Interviewer: The target is a DUF2190 family protein from Chromobacteriaceae: MRNYKSTGATLTQVATAVTASGDPVLNGNLFSVAQHAAAIGDPLSSTTLGVYELPKDAAAVFTLGEEVWFDPAAKTCGEKAAGKHLIGTAFAAAANGSTSVDVRLNGTSTTVAA

The starting antibody Fv, with heavy chain (HC) and light chain (LC) each numbered sequentially: VH: QVQLVQSGAEVKKPGSSVKVSCKASGGISSFYPLSWVRQAPGQGLEWMGWITLSSGATNYAQKFQGRVIITADESSNTAYMELNSLKSEDTAVYYCAKERGGFFLEQGDGGGADFAIWGQGTMVTVSS VL: DIVLTQTPLSLPVSLGDQASISCRSSQSLLLPFGLSNLHWYLQKPGQSPKLLIYKATNRNSGVPDRFSGSGSGTDFTLKISRVEAEDLGVYFCSQTSGTGRYTFGAGTKLELK

Modelled complex:
Amino acid sequence: MRNYKSTGATLTQVATAVTASGDPVLNGNLFSVAQHAAAIGDPLSSTTLGVYELPKDAAAVFTLGEEVWFDPAAKTCGEKAAGKHLIGTAFAAAANGSTSVDVRLNGTSTTVAA
Amino acid sequence: QVQLVQSGAEVKKPGSSVKVSCKASGGISSFYPLSWVRQAPGQGLEWMGWITLSSGATNYAQKFQGRVIITADESSNTAYMELNSLKSEDTAVYYCAKERGGFFLEQGDGGGADFAIWGQGTMVTVSS
Amino acid sequence: DIVLTQTPLSLPVSLGDQASISCRSSQSLLLPFGLSNLHWYLQKPGQSPKLLIYKATNRNSGVPDRFSGSGSGTDFTLKISRVEAEDLGVYFCSQTSGTGRYTFGAGTKLELK
Repeated sequence: MRNYKSTGATLTQVATAVTASGDPVLNGNLFSVAQHAAAIGDPLSSTTLGVYELPKDAAAVFTLGEEVWFDPAAKTCGEKAAGKHLIGTAFAAAANGSTSVDVRLNGTSTTVAA
Repeated sequence: QVQLVQSGAEVKKPGSSVKVSCKASGGISSFYPLSWVRQAPGQGLEWMGWITLSSGATNYAQKFQGRVIITADESSNTAYMELNSLKSEDTAVYYCAKERGGFFLEQGDGGGADFAIWGQGTMVTVSS
Repeated sequence: DIVLTQTPLSLPVSLGDQASISCRSSQSLLLPFGLSNLHWYLQKPGQSPKLLIYKATNRNSGVPDRFSGSGSGTDFTLKISRVEAEDLGVYFCSQTSGTGRYTFGAGTKLELK
């Protein structure tokens, strides 16, 4: 096949915000995790697959396998609500009050909740 | 180089307020909480509250609810802690501290809950 | 709130001794992959606390291998295989699991006999 480019597991983009390693990055419906720090305008490598510790709305509660929705305004993972993006599933329980959740990324375009 | 740099020491009278700043630099993620922790002379560490710079969300220790206001300026990556109605027992070193945040889980190397980064501390003295 | 109980509160040692400090949590701190959300700090006089061990067992960058953390769930131990003069100070454990509130142990002072 002549049209194969890559697995799609990683991508290079231009950083639009000051970025730290491990930060969530959302480009339209493509969710990824930054692999390194980048200044605005620098190249940024990011990954769309795997299990990552991501920032969580402290009030959200997850059980293993529960859907994880990313809020682009709050910049946290939480439960489903309008405008949030489905990014994957909880890879372990996350209790009320914790600030992170382990997420297995679905690696596909995000669904935006109505 | 990852740093938290705090404002300088302050001497205050009882009943006044103090506002301490903490500037984060060196690629520190704004997505995880920055905490304020104080230590009275000869005493242990006492958590006061945290703020997430990216969202402004806060959580306060019950002891300080109503007296502490934690704010942030995301554009400058700076947090502020304001403590009102100061008493002599509020004399302490005030630290900001920040979680490491966001890592691959394959080795168990972790972000989250650990205070990997501490500011230098700000001495606040409350005396008449 | 989760209570962390450190023992002993004071630990007199001679240089070269092995030292062992305990931290017990009132609730489980378990995380995935066998980790626990408990951390150890050393505070030397006049300094900010410094992270030694994160998630119960992982040494922070630059921490000598004479420091080791062990334990899981509710019972945790920090060991120093050979105490050096630079290791003297107050050791704290900490956690944030369960309530979103951070708590610290009362501290253990490691000091010369």

Designer: All structures and binding effects here are inferred by computation, not observed.

Interviewer: What do HC S29M and F104K do?

Designer: The candidate underperforms in silico and has no reliable pose. HC S29, in CDR-H1, hydrogen-bonds to target D23, which methionine's side chain cannot do. Lysine also replaces the CDR-H3 ring resting against target Y52. The starting design remains the reference.

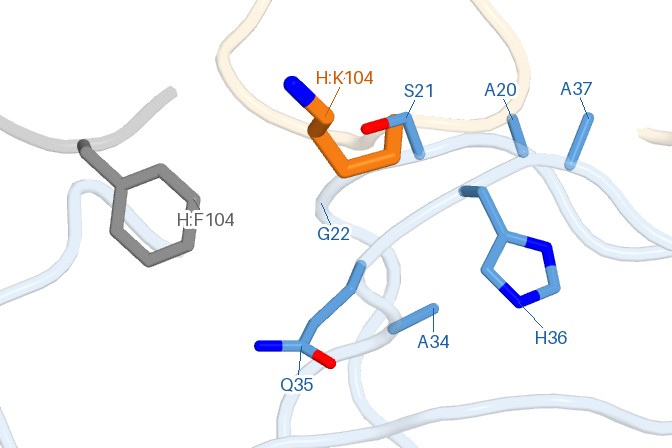
HC F104K overlaid on the earlier pose near target A20–G22 and A34–A37, with the old side chain gray, the new orange and the target blue. These views use one predicted model apiece and draw its polar contacts as dashes; the text goes by what most predictions agree on, which may be fewer bonds.

Interviewer: And HC G110P and G111L with LC G100R?

Designer: Inferior by the score, with no dependable placement. HC G111 hydrogen-bonds through its backbone to target E53, while HC G110 grazes E53 and LC G100 grazes target G97. Replacing glycines may restrict the bends these loops need.

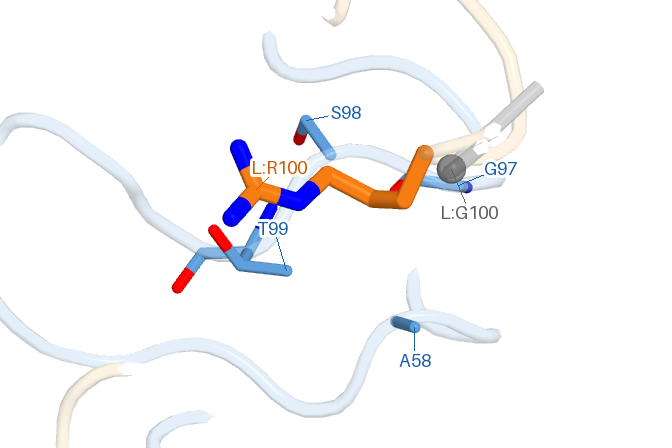
LC G100R overlaid on the earlier pose near target G97, S98 and T99.

Interviewer: What about HC Y32F and F104N with LC G98K?

Designer: They are predicted to boost binding, and become part of the reference. HC F32, shedding a hydroxyl, lies against target L54 as well as P55. HC N104 stays against target Y52 and adds a hydrogen bond to it. LC K98 makes only glancing contacts.

The pose shifts, pairing the backbones of HC G102 and L105 with target strand residues E53 and V51, and bringing LC P32 onto target F91. HC S55 leaves target A74, and HC E99 loses its hydrogen bond to target T99. No single edit can take the credit.

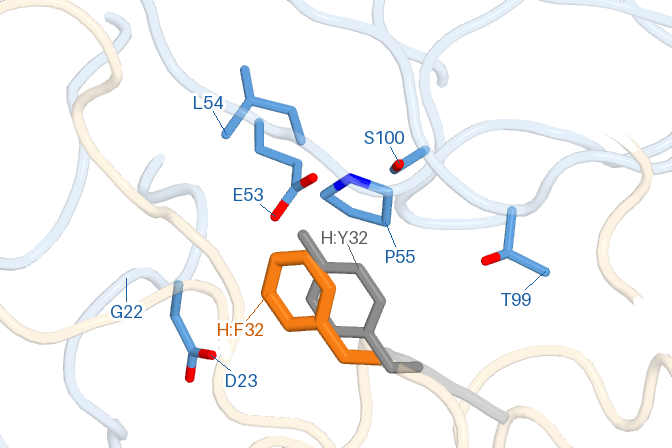
HC Y32F beside target L54 and P55.

Interviewer: How do HC N104E and G112A with LC G100A fare?

Designer: Far inferior by the score, and the pose is uncertain. Glutamate cannot donate a hydrogen bond as asparagine can, and brings negative charge to target Y52, next to acidic E53. Both alanines replace glycines that only brush the target.

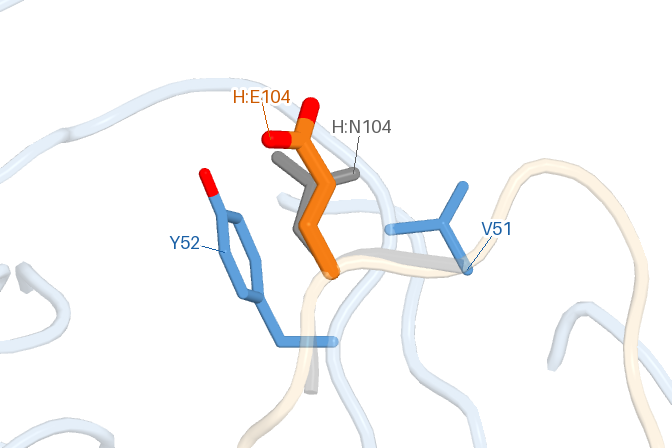
HC N104E beside target V51 and Y52.

Interviewer: Then HC F31W, G102F and L105H?

Designer: The predicted effect is strongly negative, with no trustworthy pose. HC F31 nestles among target D23, P24, P55 and K75, where tryptophan may be too large. The other edits put rings on two residues whose backbones pair with the target strand.

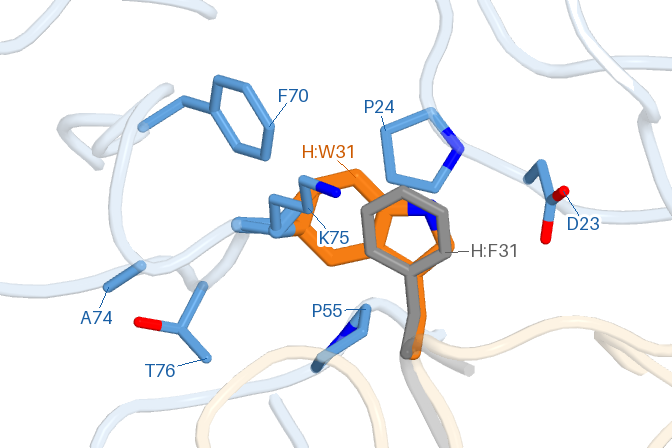
HC F31W among target D23, P24, P55 and K75.

Interviewer: What of HC L105S with LC Y102T?

Designer: The pair underperforms badly in silico, leaving the placement unresolved. HC L105 covers target V51, Y52, E53 and D102, and small, polar serine probably cannot replace that surface. LC Y102 only skims target T99 in the reference.

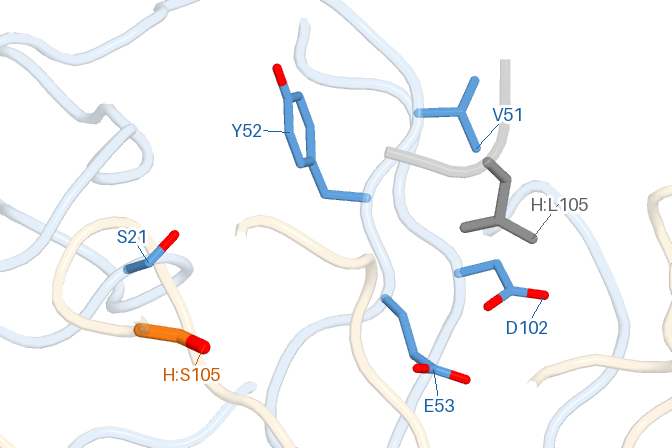
HC L105S overlaid on the earlier pose near target V51, Y52, E53 and D102.

Interviewer: And HC P33S, E99K and G101S?

Designer: They are predicted to diminish binding sharply, and no clear pose emerges. HC E99 sits near the like-charged target E53, so lysine seems chemically sensible. But HC P33 rests on target T99, and HC G101 lies beside target S21, G22 and E53. Changing those may reshape the loops and mask any benefit.

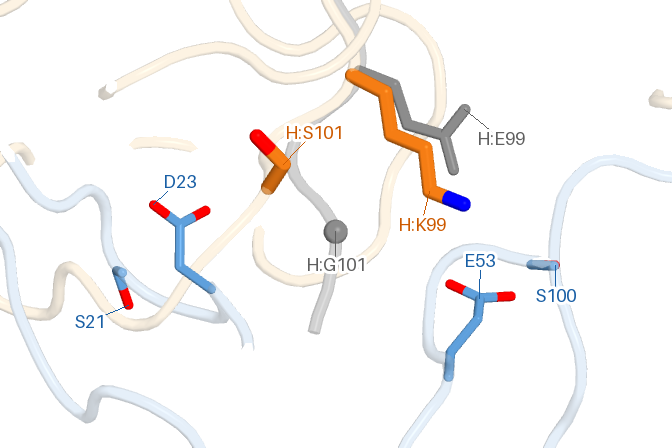
HC G101S and E99K overlaid on the earlier pose near target S21, D23 and E53.

Interviewer: How about HC P33L and L105V with LC F33I?

Designer: Much inferior by the score, without a settled pose. All three stay hydrophobic, so shape may matter. Valine is shorter than HC L105, leucine lacks proline's rigidity, and isoleucine removes the CDR-L1 ring lying on target V51 and F91.

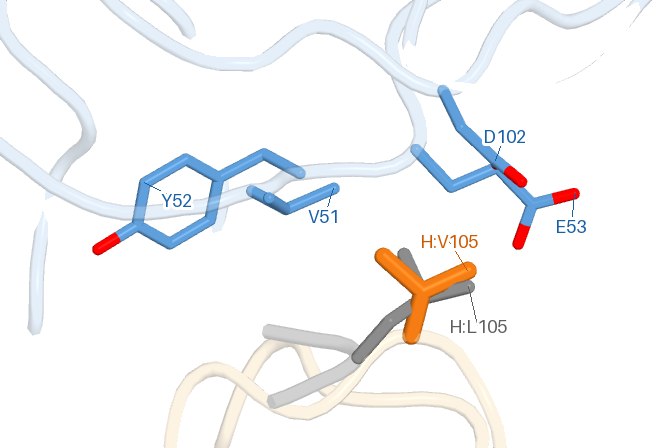
HC L105V beside target V51, Y52, E53 and D102.

Interviewer: What happens with HC P33D and F103Y?

Designer: The predicted effect is heavily negative, and the placement is doubtful. Aspartate puts a charge where proline meets target T99. HC F103 binds target E53 backbone to backbone, which tyrosine could also do, so that contact suggests no obvious penalty.

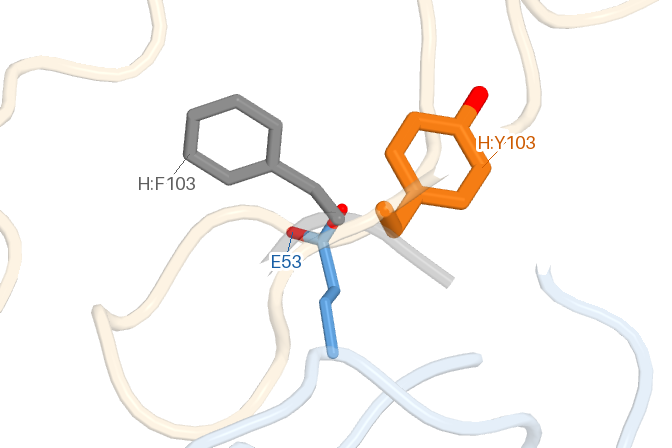
HC F103Y overlaid on the earlier pose near target E53.

Interviewer: And HC S29Y with LC L31N and Y102R?

Designer: This candidate greatly underperforms in silico and lacks a credible pose. Tyrosine keeps a hydroxyl, but probably holds it too far out to reproduce serine's bond to target D23. The LC edits alter faint contacts with target D102 and T99.

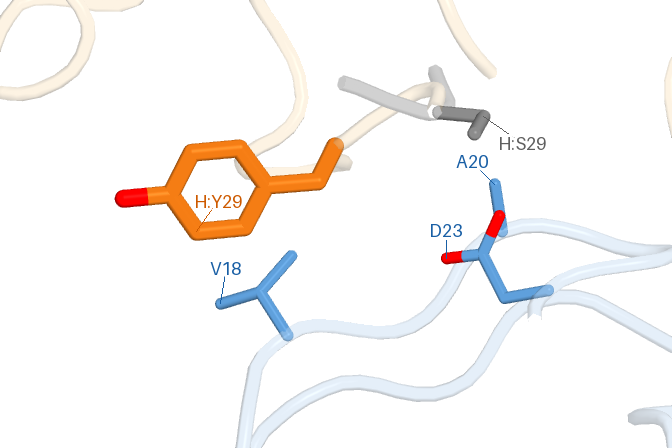
HC S29Y near target V18, A20 and D23.

Interviewer: What about HC G102D with LC F33M and T99S?

Designer: They are predicted to diminish binding greatly, with no reliable pose. Aspartate adds an acid where the HC backbone meets acidic target E53, and methionine trades the flat ring on target V51 and F91 for a flexible chain. LC T99 is peripheral.

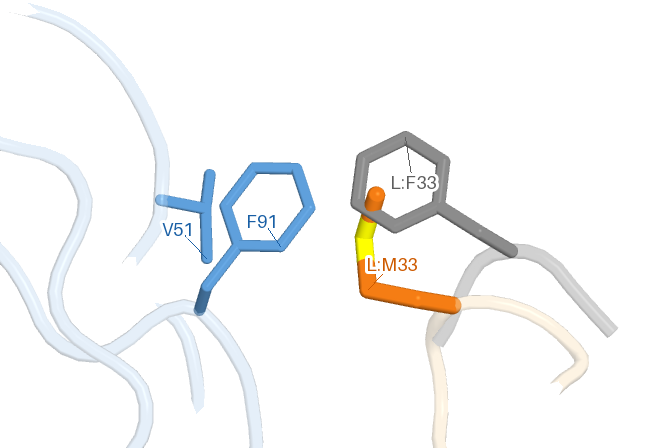
LC F33M beside target V51 and F91.

Interviewer: How do HC G27A, F31Y and P33R compare?

Designer: Far inferior by the score, with the placement unclear. HC G27 only brushes the target, but tyrosine's hydroxyl may crowd the HC F31 site, and arginine replaces the compact proline on target T99. The reference stands.

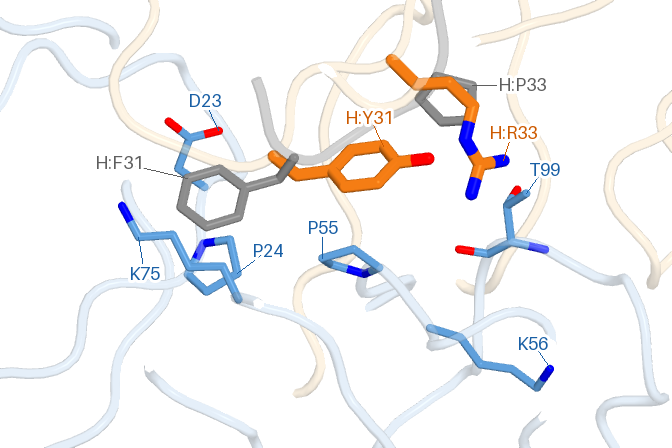
HC F31Y and P33R overlaid on the earlier pose near target D23, P24, P55, K75 and T99.

Interviewer: And HC S30I with R100L?

Designer: The candidate outperforms the reference in silico and replaces it. Neither position contacts the target consistently, before or after. HC F103 gains packing against target E53, while HC F31 loses target P24. The contacts leave the gain largely unexplained.

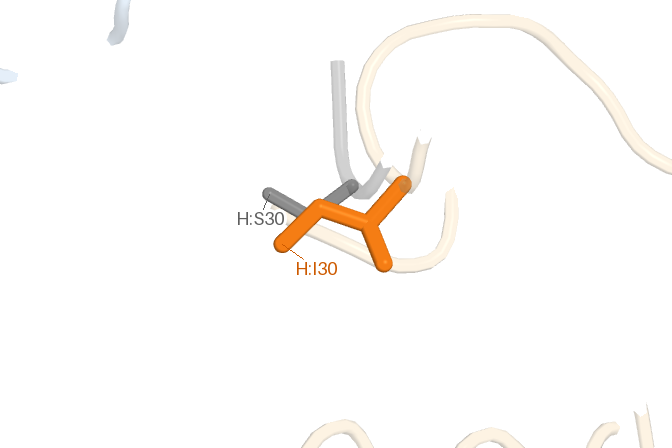
HC S30I, with no target residue close enough to draw.

Interviewer: What do HC T52S, E99R and Q107R do?

Designer: The predicted effect is strongly positive, making this the reference. HC R99 turns a like-charge encounter with target E53 into a salt bridge. That plausibly helps, though it is not isolated, and the earlier candidate with lysine here did poorly alongside different edits. HC S52 and R107 stay off the target, like their predecessors.

HC I30 now meets target K75, HC F31 regains P24, and HC W50 reaches A58. Target E53 loses its backbone bond with HC G102 and its packing with HC F103.

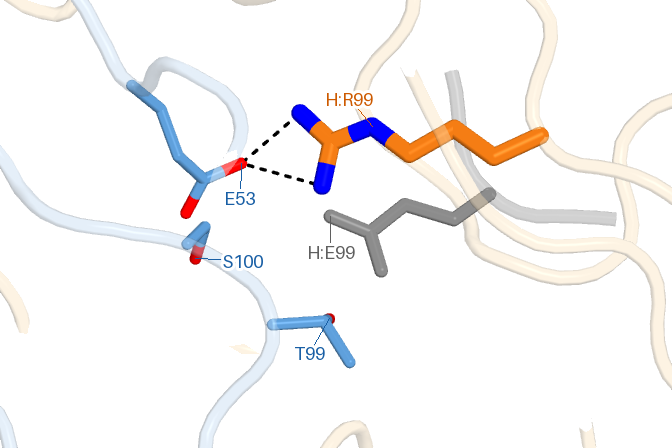
HC E99R near target E53, T99 and S100.

Interviewer: Then HC A113G and A116Q with LC K55N?

Designer: They underperform severely in silico. LC K55, in CDR-L2, also forms a salt bridge with target E53, and neutral asparagine loses it, the likeliest cause. Neither HC position holds the target, before or after. A backbone bond appears between LC S97 and target T99, while one between HC G102 and target S21 disappears.

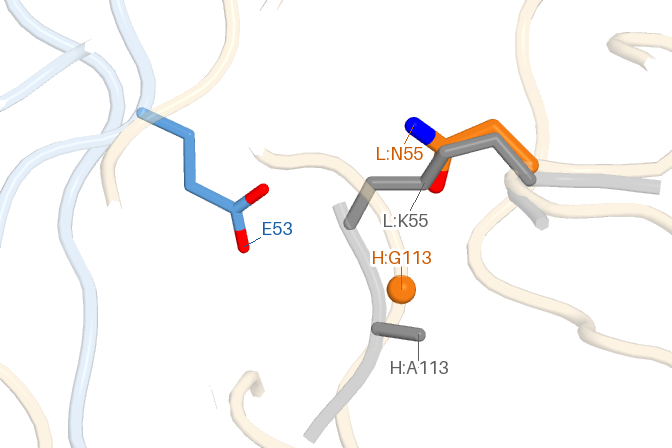
LC K55N and HC A113G, with target E53.

Interviewer: How about HC F32Y with LC P32I and K55R?

Designer: Much inferior by the score. Arginine keeps the salt bridge, and tyrosine keeps its packing while adding a hydrogen bond to target E53's backbone. But LC I32 leaves target F91 and A92 for D102, and HC G102, F103 and N104 lose hydrogen bonds to target G22, E53 and Y52. Those losses may outweigh the new bond.

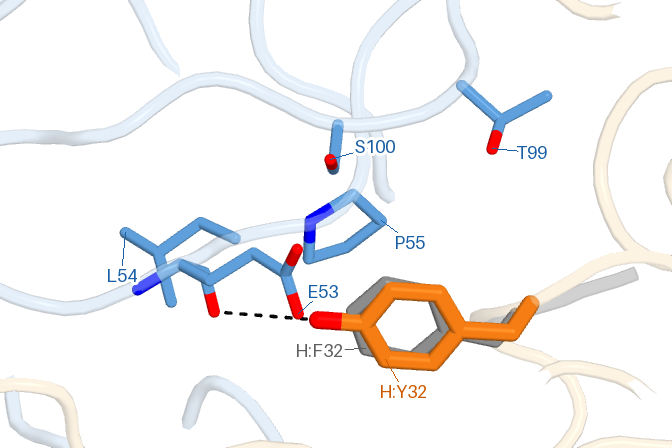
HC F32Y near target E53, L54 and P55.

Interviewer: And HC F32L and L105Y with LC N37S?

Designer: They are predicted to diminish binding steeply, with no dependable pose. Leucine removes the ring on target L54 and P55, and tyrosine may not fit HC L105's place along the strand. LC N37 only grazes target E53.

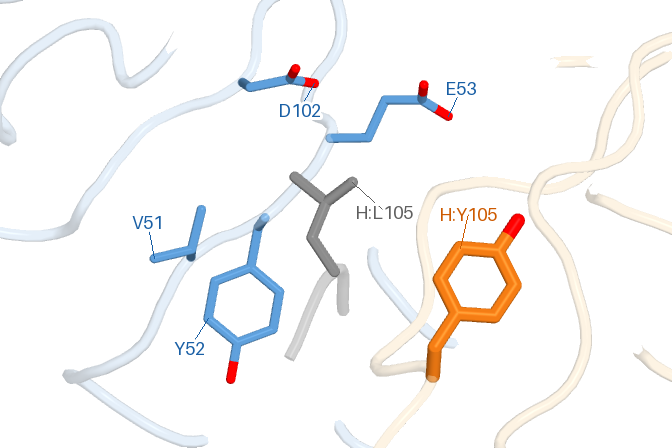
HC L105Y overlaid on the earlier pose near target V51, Y52, E53 and D102.

Interviewer: Which design comes out best?

Designer: The one carrying HC S30I, Y32F, T52S, E99R, R100L, F104N and Q107R with LC G98K. It far outperforms the start in silico, with a confidently predicted interface.

Its sequence: VH: QVQLVQSGAEVKKPGSSVKVSCKASGGISIFFPLSWVRQAPGQGLEWMGWISLSSGATNYAQKFQGRVIITADESSNTAYMELNSLKSEDTAVYYCAKRLGGFNLERGDGGGADFAIWGQGTMVTVSS VL: DIVLTQTPLSLPVSLGDQASISCRSSQSLLLPFGLSNLHWYLQKPGQSPKLLIYKATNRNSGVPDRFSGSGSGTDFTLKISRVEAEDLGVYFCSQTSKTGRYTFGAGTKLELK

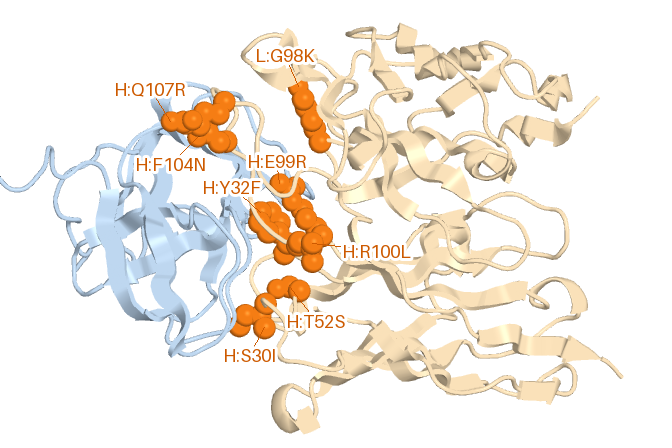
The whole final complex, with the target pale blue, the binder pale orange and changed side chains as orange spheres.

Interviewer: What does this target want from a binder?

Designer: The predictions favor CDR-H3 pairing its backbone with target S21, G22, V51 and E53, using glycine at HC 102, phenylalanine at 103 and leucine at 105, with HC N104 hydrogen-bonding to target Y52. Target E53 suits positive partners, here HC R99 and LC K55.

Around that, they favor phenylalanines at HC 31 and 32 over target P55, a small hydroxyl at HC 29 for target D23, proline at HC 33 against target T99, and LC P32 and F33 on target F91.

They disfavor added acids near target E53, replacing the CDR-H3 glycines, and resizing the closely packed side chains. Because the edits all come in groups, each single-position preference remains an inference.